The target is the cyclophilin-like domain-containing protein from Streptococcus constellatus.

Target sequence: MQLTINGQIITVDWADNPTVTALYNQVKNQPIEIKVRDYASMEKVGKLPETLPSSNEQISTDAGDITLYNGRDLAFYYNPNNYSLTPIGKIQGMSKDEIRRLLTSQKEMTVRFSSTD

Starting antibody Fv, numbered sequentially along each chain: VH: DVQLQESGPSLVKPSQTLSLTCSVTGDSVSSDYWSWIRKFPGNRLEYMGYVNYSGGTYYNPSLKSRISITRDTSKNQYYLDLNSVTTEDTATYYCANMRNFYWGQGTLVTVSA VL: DIVLTQSPATLSVTPGNSVSLSCRASQSIQYLLHWYQQKSHESPRLLIKYADELESGIPSRFRGRGRGTRFRLSINSVETEDFGMYFCQQGYMLPLTFGGGTKLEIK

Computed backbone of the complex, before any changes:
């Protein structure tokens, strides 16, 4: 499964849970593309087209964490937080500062999940 | 419309715990981020921390282990506890929602012997 | 912590004239800069969010601009109701931080 943010390919360490499996199965059928915007100066947030099962864990997030709230609110973090959420993945190959600069480069950004074939 | 209202004592003695309540109407404390901010004499504003939609918290490192922010979703309220206060904690305390930029009216808390 | 430096500390203006208030960040904060007005005994009132977005209900004489480390709030043709304190606030990095304020007062 591939993630792009404003067309840039992002390397992700995907979480191993039923939620990510459900996301992968949807993406196999059709790519998912959503708009994300700043939320409380912590994260970029957008809604998935369909609700996924929740696999909530108590986690501490930081820049690069990708999570799901209430099965539908997808979040890309650029500031630390601590709460009960479904982990989706972690951005790899970028520093925290690089991730923050990426995720705050535009007010509205397009994220796309697609099959790797 | 969303409204936030601070309540609690206006006078606290040094070394005691400052405890404030924010009552929220028009939105739920179980959703979004709910913050405490204070304004010192001389107009310096300090972000204290938040409690978020999953019950998670963030605290300004300047306050370290002295601060606790909690919520009661059944009462639609969230709370500030600041331990071991000194006269330097004298300030106007605001509850705020920093996503939608809603602020309470503020409550002055004086720390004095 | 990101330090926001506002200048001038005090700005005296005759109503009808235009002014520009400065906010400088100690590091780049992209567009994540907000402007508030605060009058005596009132809570802060949001004027401009995300550097340049005018908040609903705020008069169009208020304009924000900037990106990175340098931001300005302009007030075209100051009215008597505009006197008070103005604060900038960054939303780029925790803890959120505020500028020291600019007092806008009648000349």
């Amino acid at each position: 499964m591939q993630l792009t943010i404003n067309g840039q390919i992002i390397t992700v360490d995907w979480a191993d849970n039923p939620t990510v499996t459900a996301l992968y199965n949807q993406v196999k059928n059709q790519p998912i593309e959503i708009k994300v915007r700043d939320y409380a100066s912590m994260e970029k947030v957008g809604k998935l087209p369909e609700t996924l099962p929740s696999s909530n864990e108590q986690i501490s997030t930081d820049a690069g964490d990708i999570t799901l709230y209430n099965g539908r609110d997808l979040a890309f973090y650029y500031n630390p937080n601590n709460y009960s959420l479904t982990p989706i993945g972690k951005i790899q190959g970028m520093s925290k500062d690089e991730i923050r600069r990426l995720l705050t480069s535009q007010k509205e950004m397009t994220v796309r999940f697609s099959s790797t074939d | 419309d969303v409204q936030l209202q601070e309540s609690g004592p206006s006078l606290v003695k040094p070394s005691q715990t400052l405890s404030l309540t924010c009552s929220v109407t028009g939105d739920s404390v179980s959703s979004d981020y709910w913050s405490w901010i204070r304004k010192f004499p001389g107009n310096r504003l300090e972000y204290m921390g938040y409690v978020n939609y999953s019950g998670g918290t963030y605290y300004n490192p300047s306050l370290k282990s002295r601060i606790s922010i909690t919520r009661d979703t059944s009462k639609n309220q969230y709370y500030l506890d600041l331990n071991s206060v000194t006269t330097e904690d004298t300030a106007t305390y605001y509850c705020a929602n920093m996503r939608n930029f809603y602020w309470g009216q503020g409550t002055l808390v004086t720390v004095s012997a | 912590d990101i330090v926001l430096t506002q200048s001038p500390a005090t700005l005296s203006v005759t109503p009808g004239n235009s002014v520009s208030l400065s906010c400088r960040a100690s590091q780049s904060i992209q567009y994540l800069l907000h402007w508030y007005q605060q009058k005596s005994h009132e809570s802060p009132r949001l004027l401009i969010k995300y550097a340049d977005e005018l908040e609903s209900g705020i008069p169009s004489r208020f304009r924000g601009r900037g990106r990175g480390t340098r931001f300005r709030l302009s007030i075209n043709s100051v009215e008597t109701e505009d006197f008070g304190m103005y604060f900038c606030q960054q939303g780029y990095m925790l803890p959120l931080t505020f500028g020291g304020g600019t007092k806008l007062e009648i000349k």

Every structure and every verdict on binding here comes from a computed prediction of the interface, not from a measurement.

## Trial 1: heavy-chain Tyr33

Mutating heavy-chain Tyr33 to Val, in CDR-H1, made no real difference to the calculation, and the starting design remained the running best. The tyrosine had lain against the target's Tyr39, Ala40, Met42 and Asn81 and hydrogen-bonded to Glu43 and Asn81. Valine, short and nonpolar, only grazed this patch, and some neighboring contacts went too. The contacts do not explain why so much could be lost so cheaply.

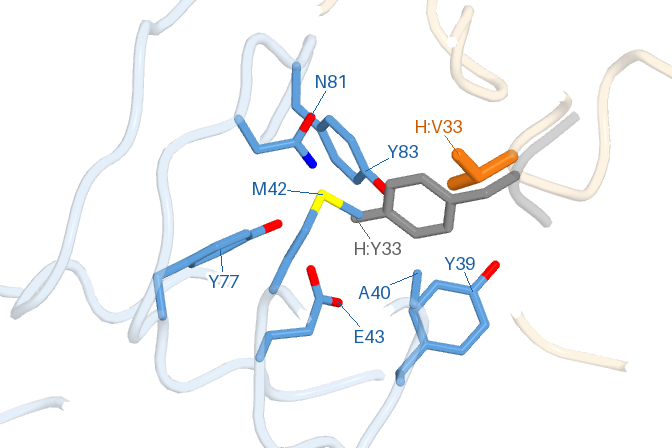
Heavy-chain Tyr33 to Val, with the old side chain gray, the new one orange, and target residues including Tyr39, Met42, Glu43 and Asn81 blue. Each close-up shows one of several predicted models, with close polar atoms joined by dashes; only those that persist from model to model count as bonds in the text.

## Trial 2: heavy-chain Tyr33 and light-chain Tyr31

Heavy-chain Tyr33 to Phe, together with light-chain Tyr31 to Lys, was strongly disfavored by the calculation. No reliable pose emerged. Light-chain Tyr31, in CDR-L1, had hydrogen-bonded to the target's Asp38, Lys44 and Gln106 backbone while packing against Thr104 and Lys107. A lysine there would lack the ring and bring positive charge near two target lysines. Since heavy-chain position 33 had tolerated valine, I suspect the light-chain mutation, though it was not tested alone.

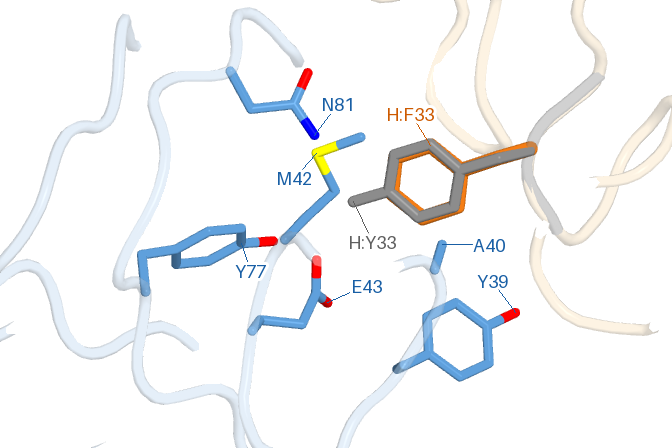
Heavy-chain Tyr33 to Phe, laid onto the earlier design's pose, near the target's Tyr39, Met42, Glu43 and Asn81.

## Trial 3: heavy-chain Ser30

The calculation was indifferent to heavy-chain Ser30 to Ile, which was not kept. This CDR-H1 serine had only brushed the target's Tyr69, and isoleucine found no consistent partner. Heavy-chain Tyr53 lost its hydrogen bond to the target's Tyr77 without evident cost. Position 30 probably lies too far out for added hydrophobic bulk to matter.

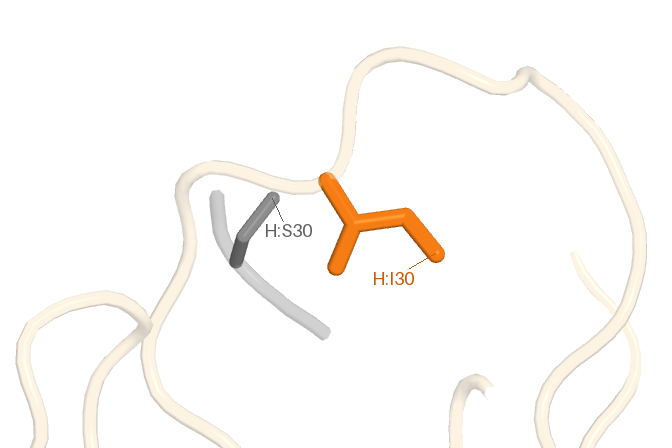
Heavy-chain Ser30 to Ile, with the old binder laid onto the new pose and no target residue close enough to draw.

## Trial 4: heavy-chain Tyr53 and light-chain Asp52

Heavy-chain Tyr53 to Phe and light-chain Asp52 to Val were disfavored as a pair. In CDR-H2, phenylalanine packed among the target's Tyr39, Tyr69 and Tyr83 but had no hydroxyl to bond with Tyr77. In CDR-L2, valine gave up the aspartate's salt bridge to the target's Lys107, and heavy-chain Ser54 also let go of the target's Ser84. Both mutations removed polar interactions, so either could have been responsible.

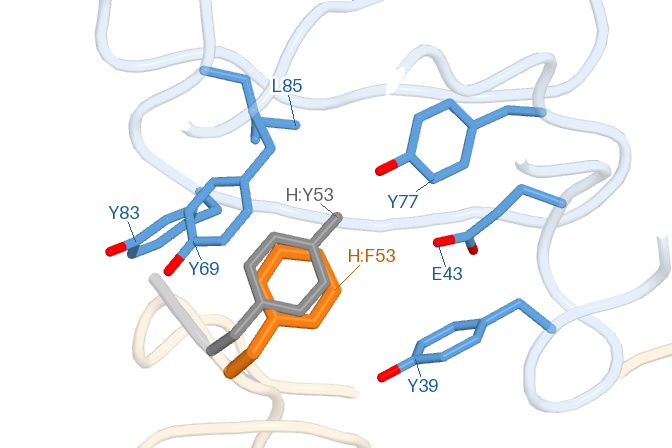
Heavy-chain Tyr53 to Phe among the target's Tyr39, Tyr69, Tyr77 and Tyr83.

## Trial 5: heavy-chain Ser54 and Arg99

Heavy-chain Ser54 to Gly with heavy-chain Arg99 to Asn was favored by the calculation, and the pair entered the running best. In CDR-H3, asparagine kept the arginine's packing on the target's Tyr39 and Ala40 and added a hydrogen bond to the Ala40 backbone. Heavy-chain Asp32 also settled against that tyrosine. In CDR-H2, glycine surrendered the serine's hydrogen bond to the target's Ser84 backbone and most of its contact with Tyr83. A compact amide may suit the exposed backbone, or glycine may have eased the loop; the trial cannot separate the two.

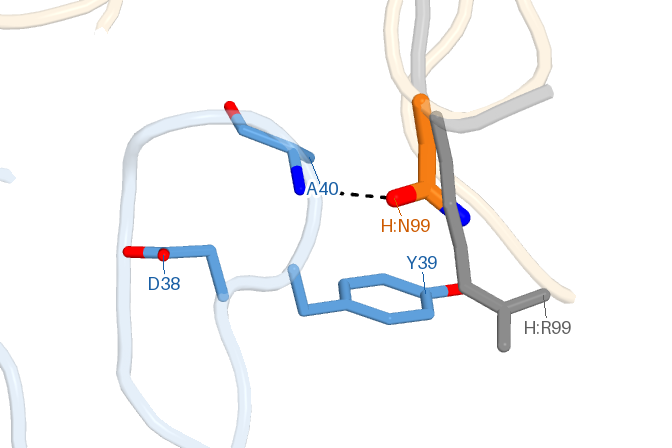
Heavy-chain Arg99 to Asn beside the target's Asp38, Tyr39 and Ala40.

## Trial 6: light-chain Leu32 and Tyr92

Combining light-chain Leu32 to Phe with light-chain Tyr92 to Arg gave a design the calculation strongly disfavored. Phenylalanine packed on the target's Thr104, as leucine had. The CDR-L3 tyrosine, however, had rested on the target's Arg100 and Thr104 and bonded through its backbone to Asn79, and arginine held none of this. The pose shifted, pulling heavy-chain Asp32 and Tyr33 off the target's Tyr39. Repulsion from the target's Arg100 is plausible, but the bulkier phenylalanine may have contributed.

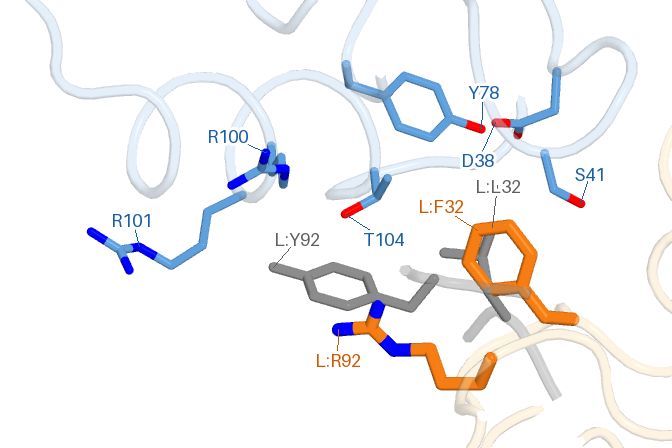
Light-chain Leu32 to Phe and Tyr92 to Arg near the target's Tyr78, Arg100, Arg101 and Thr104.

## Trial 7: light-chain Tyr50

Light-chain Tyr50 to Thr came out level with the running best and was set aside. This CDR-L2 tyrosine had packed on the target's Asp38 and Lys107, with a backbone hydrogen bond to the latter. Threonine lost Asp38 but kept its hold on Lys107 and added a side-chain hydrogen bond to it, apparently an even trade.

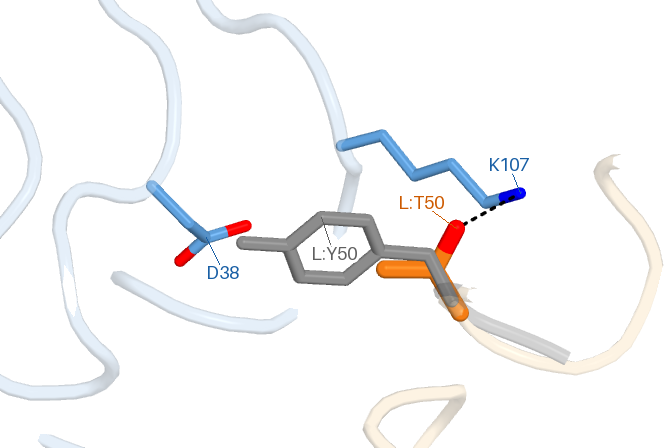
Light-chain Tyr50 to Thr beside the target's Asp38 and Lys107.

## Trial 8: heavy-chain Gly54 and light-chain Tyr31

Heavy-chain Gly54 to Phe plus light-chain Tyr31 to Glu was heavily disfavored. The complex could not be modelled with confidence. Phenylalanine could have crowded the spot where glycine skimmed the target's Tyr83, while glutamate would have put negative charge by the target's Asp38. Both replacements of light-chain Tyr31, opposite in charge, had now accompanied the loss of a reliable pose. That suggests the tyrosine itself matters, although a second mutation was present each time.

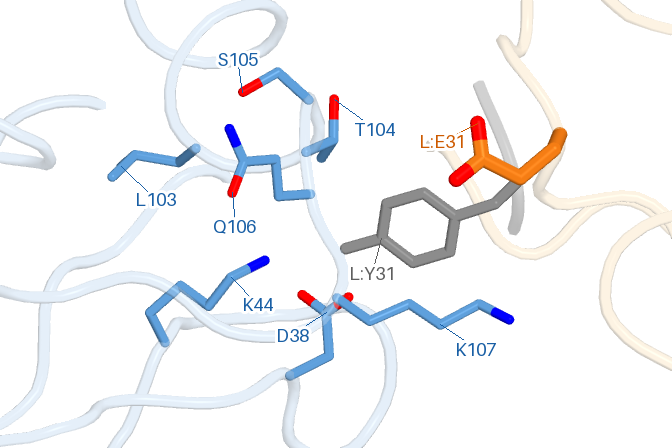
Light-chain Tyr31 to Glu near the target's Asp38, Lys44, Thr104, Gln106 and Lys107.

## Trial 9: light-chain Leu96

With light-chain Leu96 to Phe, in CDR-L3, the calculation showed no preference, so leucine stayed. The ring packed on the target's Ser41 and Met42, where leucine had scarcely reached Ser41. Meanwhile, light-chain Gly91 lost its backbone hydrogen bond to that serine, which may have offset the extra packing.

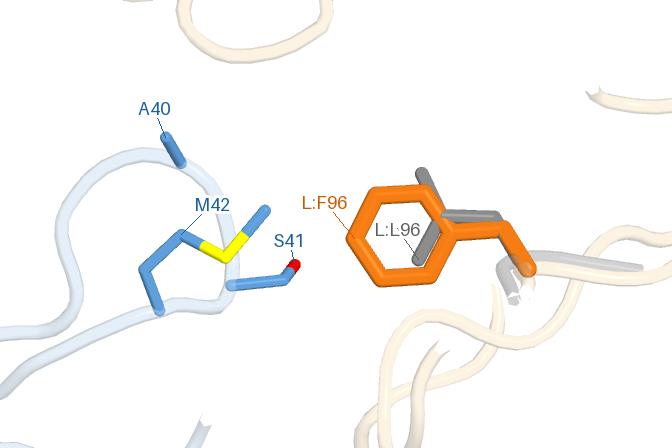
Light-chain Leu96 to Phe beside the target's Ala40, Ser41 and Met42.

## Trial 10: heavy-chain Gly56

The calculation disfavored heavy-chain Gly56 to Phe. This CDR-H2 glycine had made only glancing contact with the target's Asn82. Phenylalanine packed on the target's Gln58, Asn82 and Tyr83, and heavy-chain Tyr53 gained a hydrogen bond to Asn81. Those gains do not explain the result; perhaps the loop needs a backbone conformation that glycine adopts most easily.

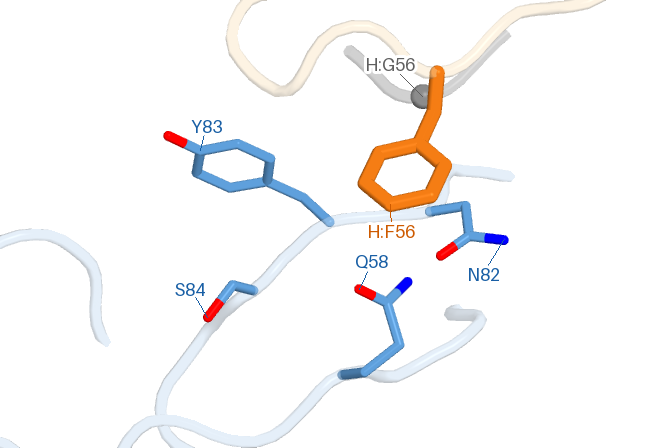
Heavy-chain Gly56 to Phe near the target's Gln58, Asn82 and Tyr83.

## Trial 11: light-chain Leu94

Light-chain Leu94 to Trp was strongly favored by the calculation and was carried forward. The CDR-L3 leucine had packed on the target's Met42 and Asn79. Tryptophan covered Met42 and Pro80, and its backbone hydrogen-bonded to Asn79. Heavy-chain Tyr50 and Tyr58 gained packing on the target's Asn81 and Pro80, respectively, and heavy-chain Tyr53 bonded to Glu43, although heavy-chain Tyr33 lost its packing on Asn81. Methionine and proline are good partners for a broad aromatic face, and the indole probably helped seat both chains around this loop.

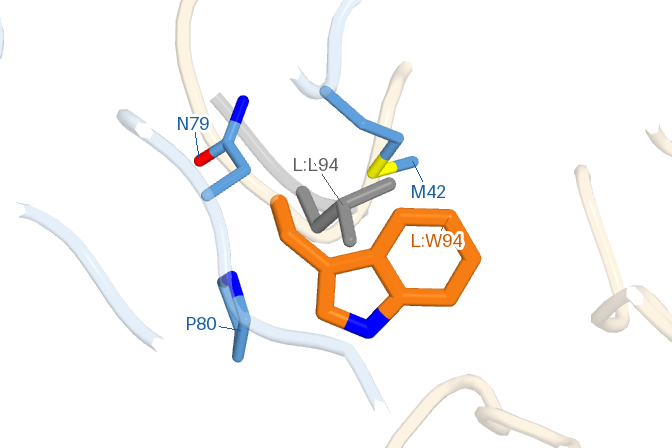
Light-chain Leu94 to Trp against the target's Met42, Asn79 and Pro80.

## Trial 12: heavy-chain Asp32

Heavy-chain Asp32 to Asn was neither favored nor disfavored, and was not retained. The CDR-H1 aspartate had packed against and hydrogen-bonded to the target's Tyr39, whereas asparagine hardly met it. A carboxylate is the better acceptor for a tyrosine hydroxyl, but this bond seemed to contribute little.

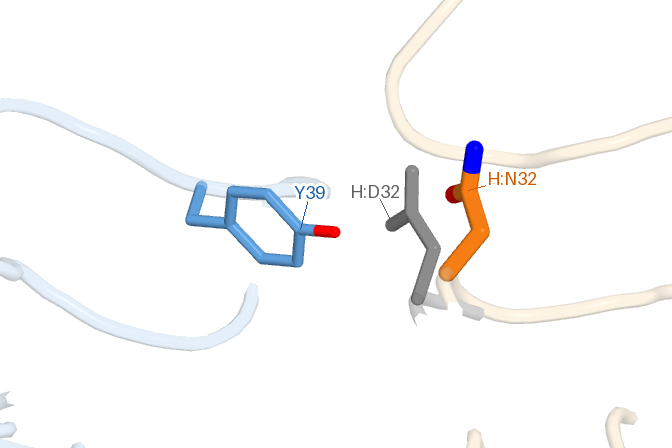
Heavy-chain Asp32 to Asn beside the target's Tyr39.

## Trial 13: heavy-chain Gly56

Heavy-chain Gly56 to Arg was disfavored by a wide margin. Arginine reached beyond glycine's light contacts to hydrogen-bond with the target's Gln58 and pack on Asn82. However, heavy-chain Tyr50 lost its hold on the target's Asn81, and heavy-chain Gly54 lost a backbone hydrogen bond to Tyr83. An aromatic and a charged residue had both fared worse here, suggesting that large side chains disturb CDR-H2 whatever contacts they add.

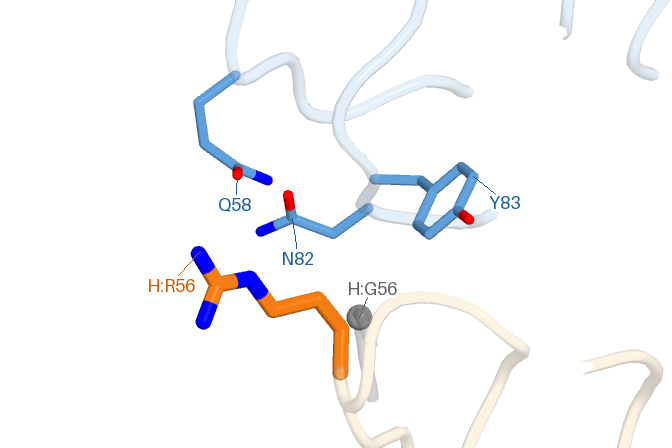
Heavy-chain Gly56 to Arg near the target's Gln58, Asn82 and Tyr83.

## Trial 14: heavy-chain Thr57 and light-chain Tyr50

When heavy-chain Thr57 to Ile was paired with light-chain Tyr50 to Ser, the calculation disfavored the result. Isoleucine, in CDR-H2, made a backbone hydrogen bond to the target's Asn82, which threonine had only brushed. Serine stayed on the target's Lys107 but lost Asp38, without the side-chain hydrogen bond that threonine had made in trial 7. That uncompensated loss may explain the outcome, though the isoleucine cannot be excluded.

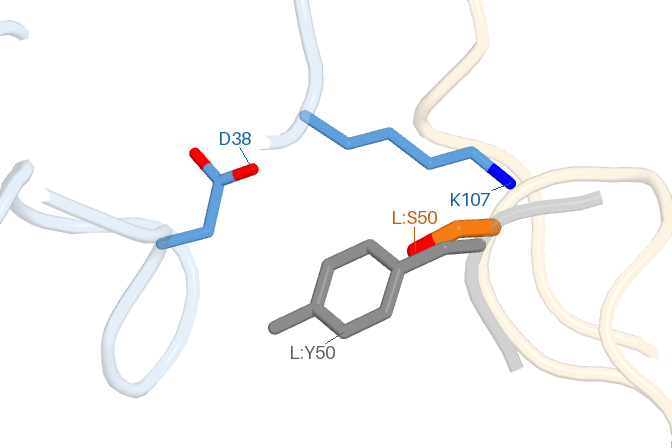
Light-chain Tyr50 to Ser beside the target's Asp38 and Lys107.

## Trial 15: heavy-chain Tyr53

Heavy-chain Tyr53 to Arg was favored by the calculation and joined the running best. The tyrosine had by then been hydrogen-bonding to the target's Glu43 and packing on Tyr69 and Tyr83. Arginine formed salt bridges with the target's Glu43 and Asp73, kept the packing on Tyr69 and hydrogen-bonded to Tyr83. This site offers acids among aromatic rings, which probably suits a flat, positively charged guanidinium better than a neutral ring.

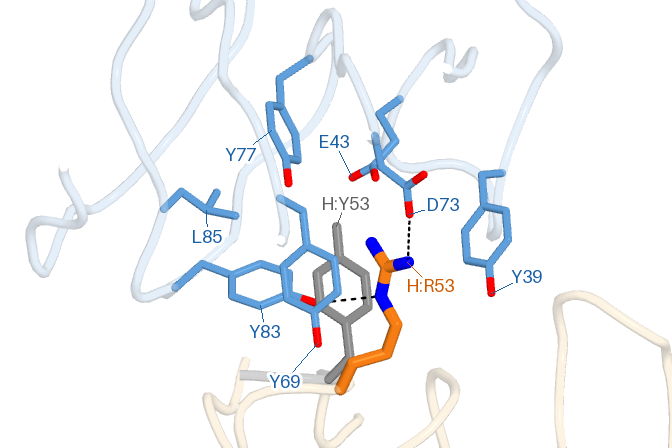
Heavy-chain Tyr53 to Arg among the target's Glu43, Tyr69, Asp73 and Tyr83.

## What the target wants

The best design overall carried heavy-chain Tyr53 to Arg, Ser54 to Gly and Arg99 to Asn, with light-chain Leu94 to Trp. The calculation strongly favored it over the start and modelled its interface with confidence.

Final sequence: VH: DVQLQESGPSLVKPSQTLSLTCSVTGDSVSSDYWSWIRKFPGNRLEYMGYVNRGGGTYYNPSLKSRISITRDTSKNQYYLDLNSVTTEDTATYYCANMNNFYWGQGTLVTVSA VL: DIVLTQSPATLSVTPGNSVSLSCRASQSIQYLLHWYQQKSHESPRLLIKYADELESGIPSRFRGRGRGTRFRLSINSVETEDFGMYFCQQGYMWPLTFGGGTKLEIK

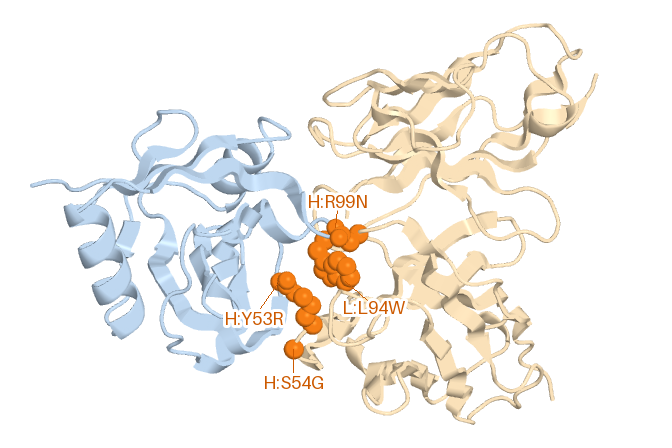
The whole final complex, with the target pale blue, the binder pale orange, and side chains that differ from the start as orange spheres.

The predictions most clearly favor tryptophan at light-chain 94, over the target's Met42 and Pro80, and arginine at heavy-chain 53, reaching the target's Glu43 and Asp73. They also favor asparagine at heavy-chain 99, by the target's Ala40 backbone, and glycine at heavy-chain 54, though only as a tested pair.

On evidence from paired mutations, they favor keeping light-chain Tyr31 between the target's Asp38 and Lys107, light-chain Tyr92 against Arg100 and Thr104, and the acidic light-chain Asp52 beside Lys107. Heavy-chain Tyr50 and Asn52 hold the target's Asn81 in the model but were never mutated. Heavy-chain 30, 32 and 33 and light-chain 50 and 96 each tolerated a substitution without predicted gain.

The predictions argue against large side chains at heavy-chain 56 and, less certainly, against charged replacements for light-chain Tyr31 and Tyr92. Extra contacts alone did not reliably improve predicted binding; the clearest gains came where a side chain matched the shape or charge of a patch the binder already held.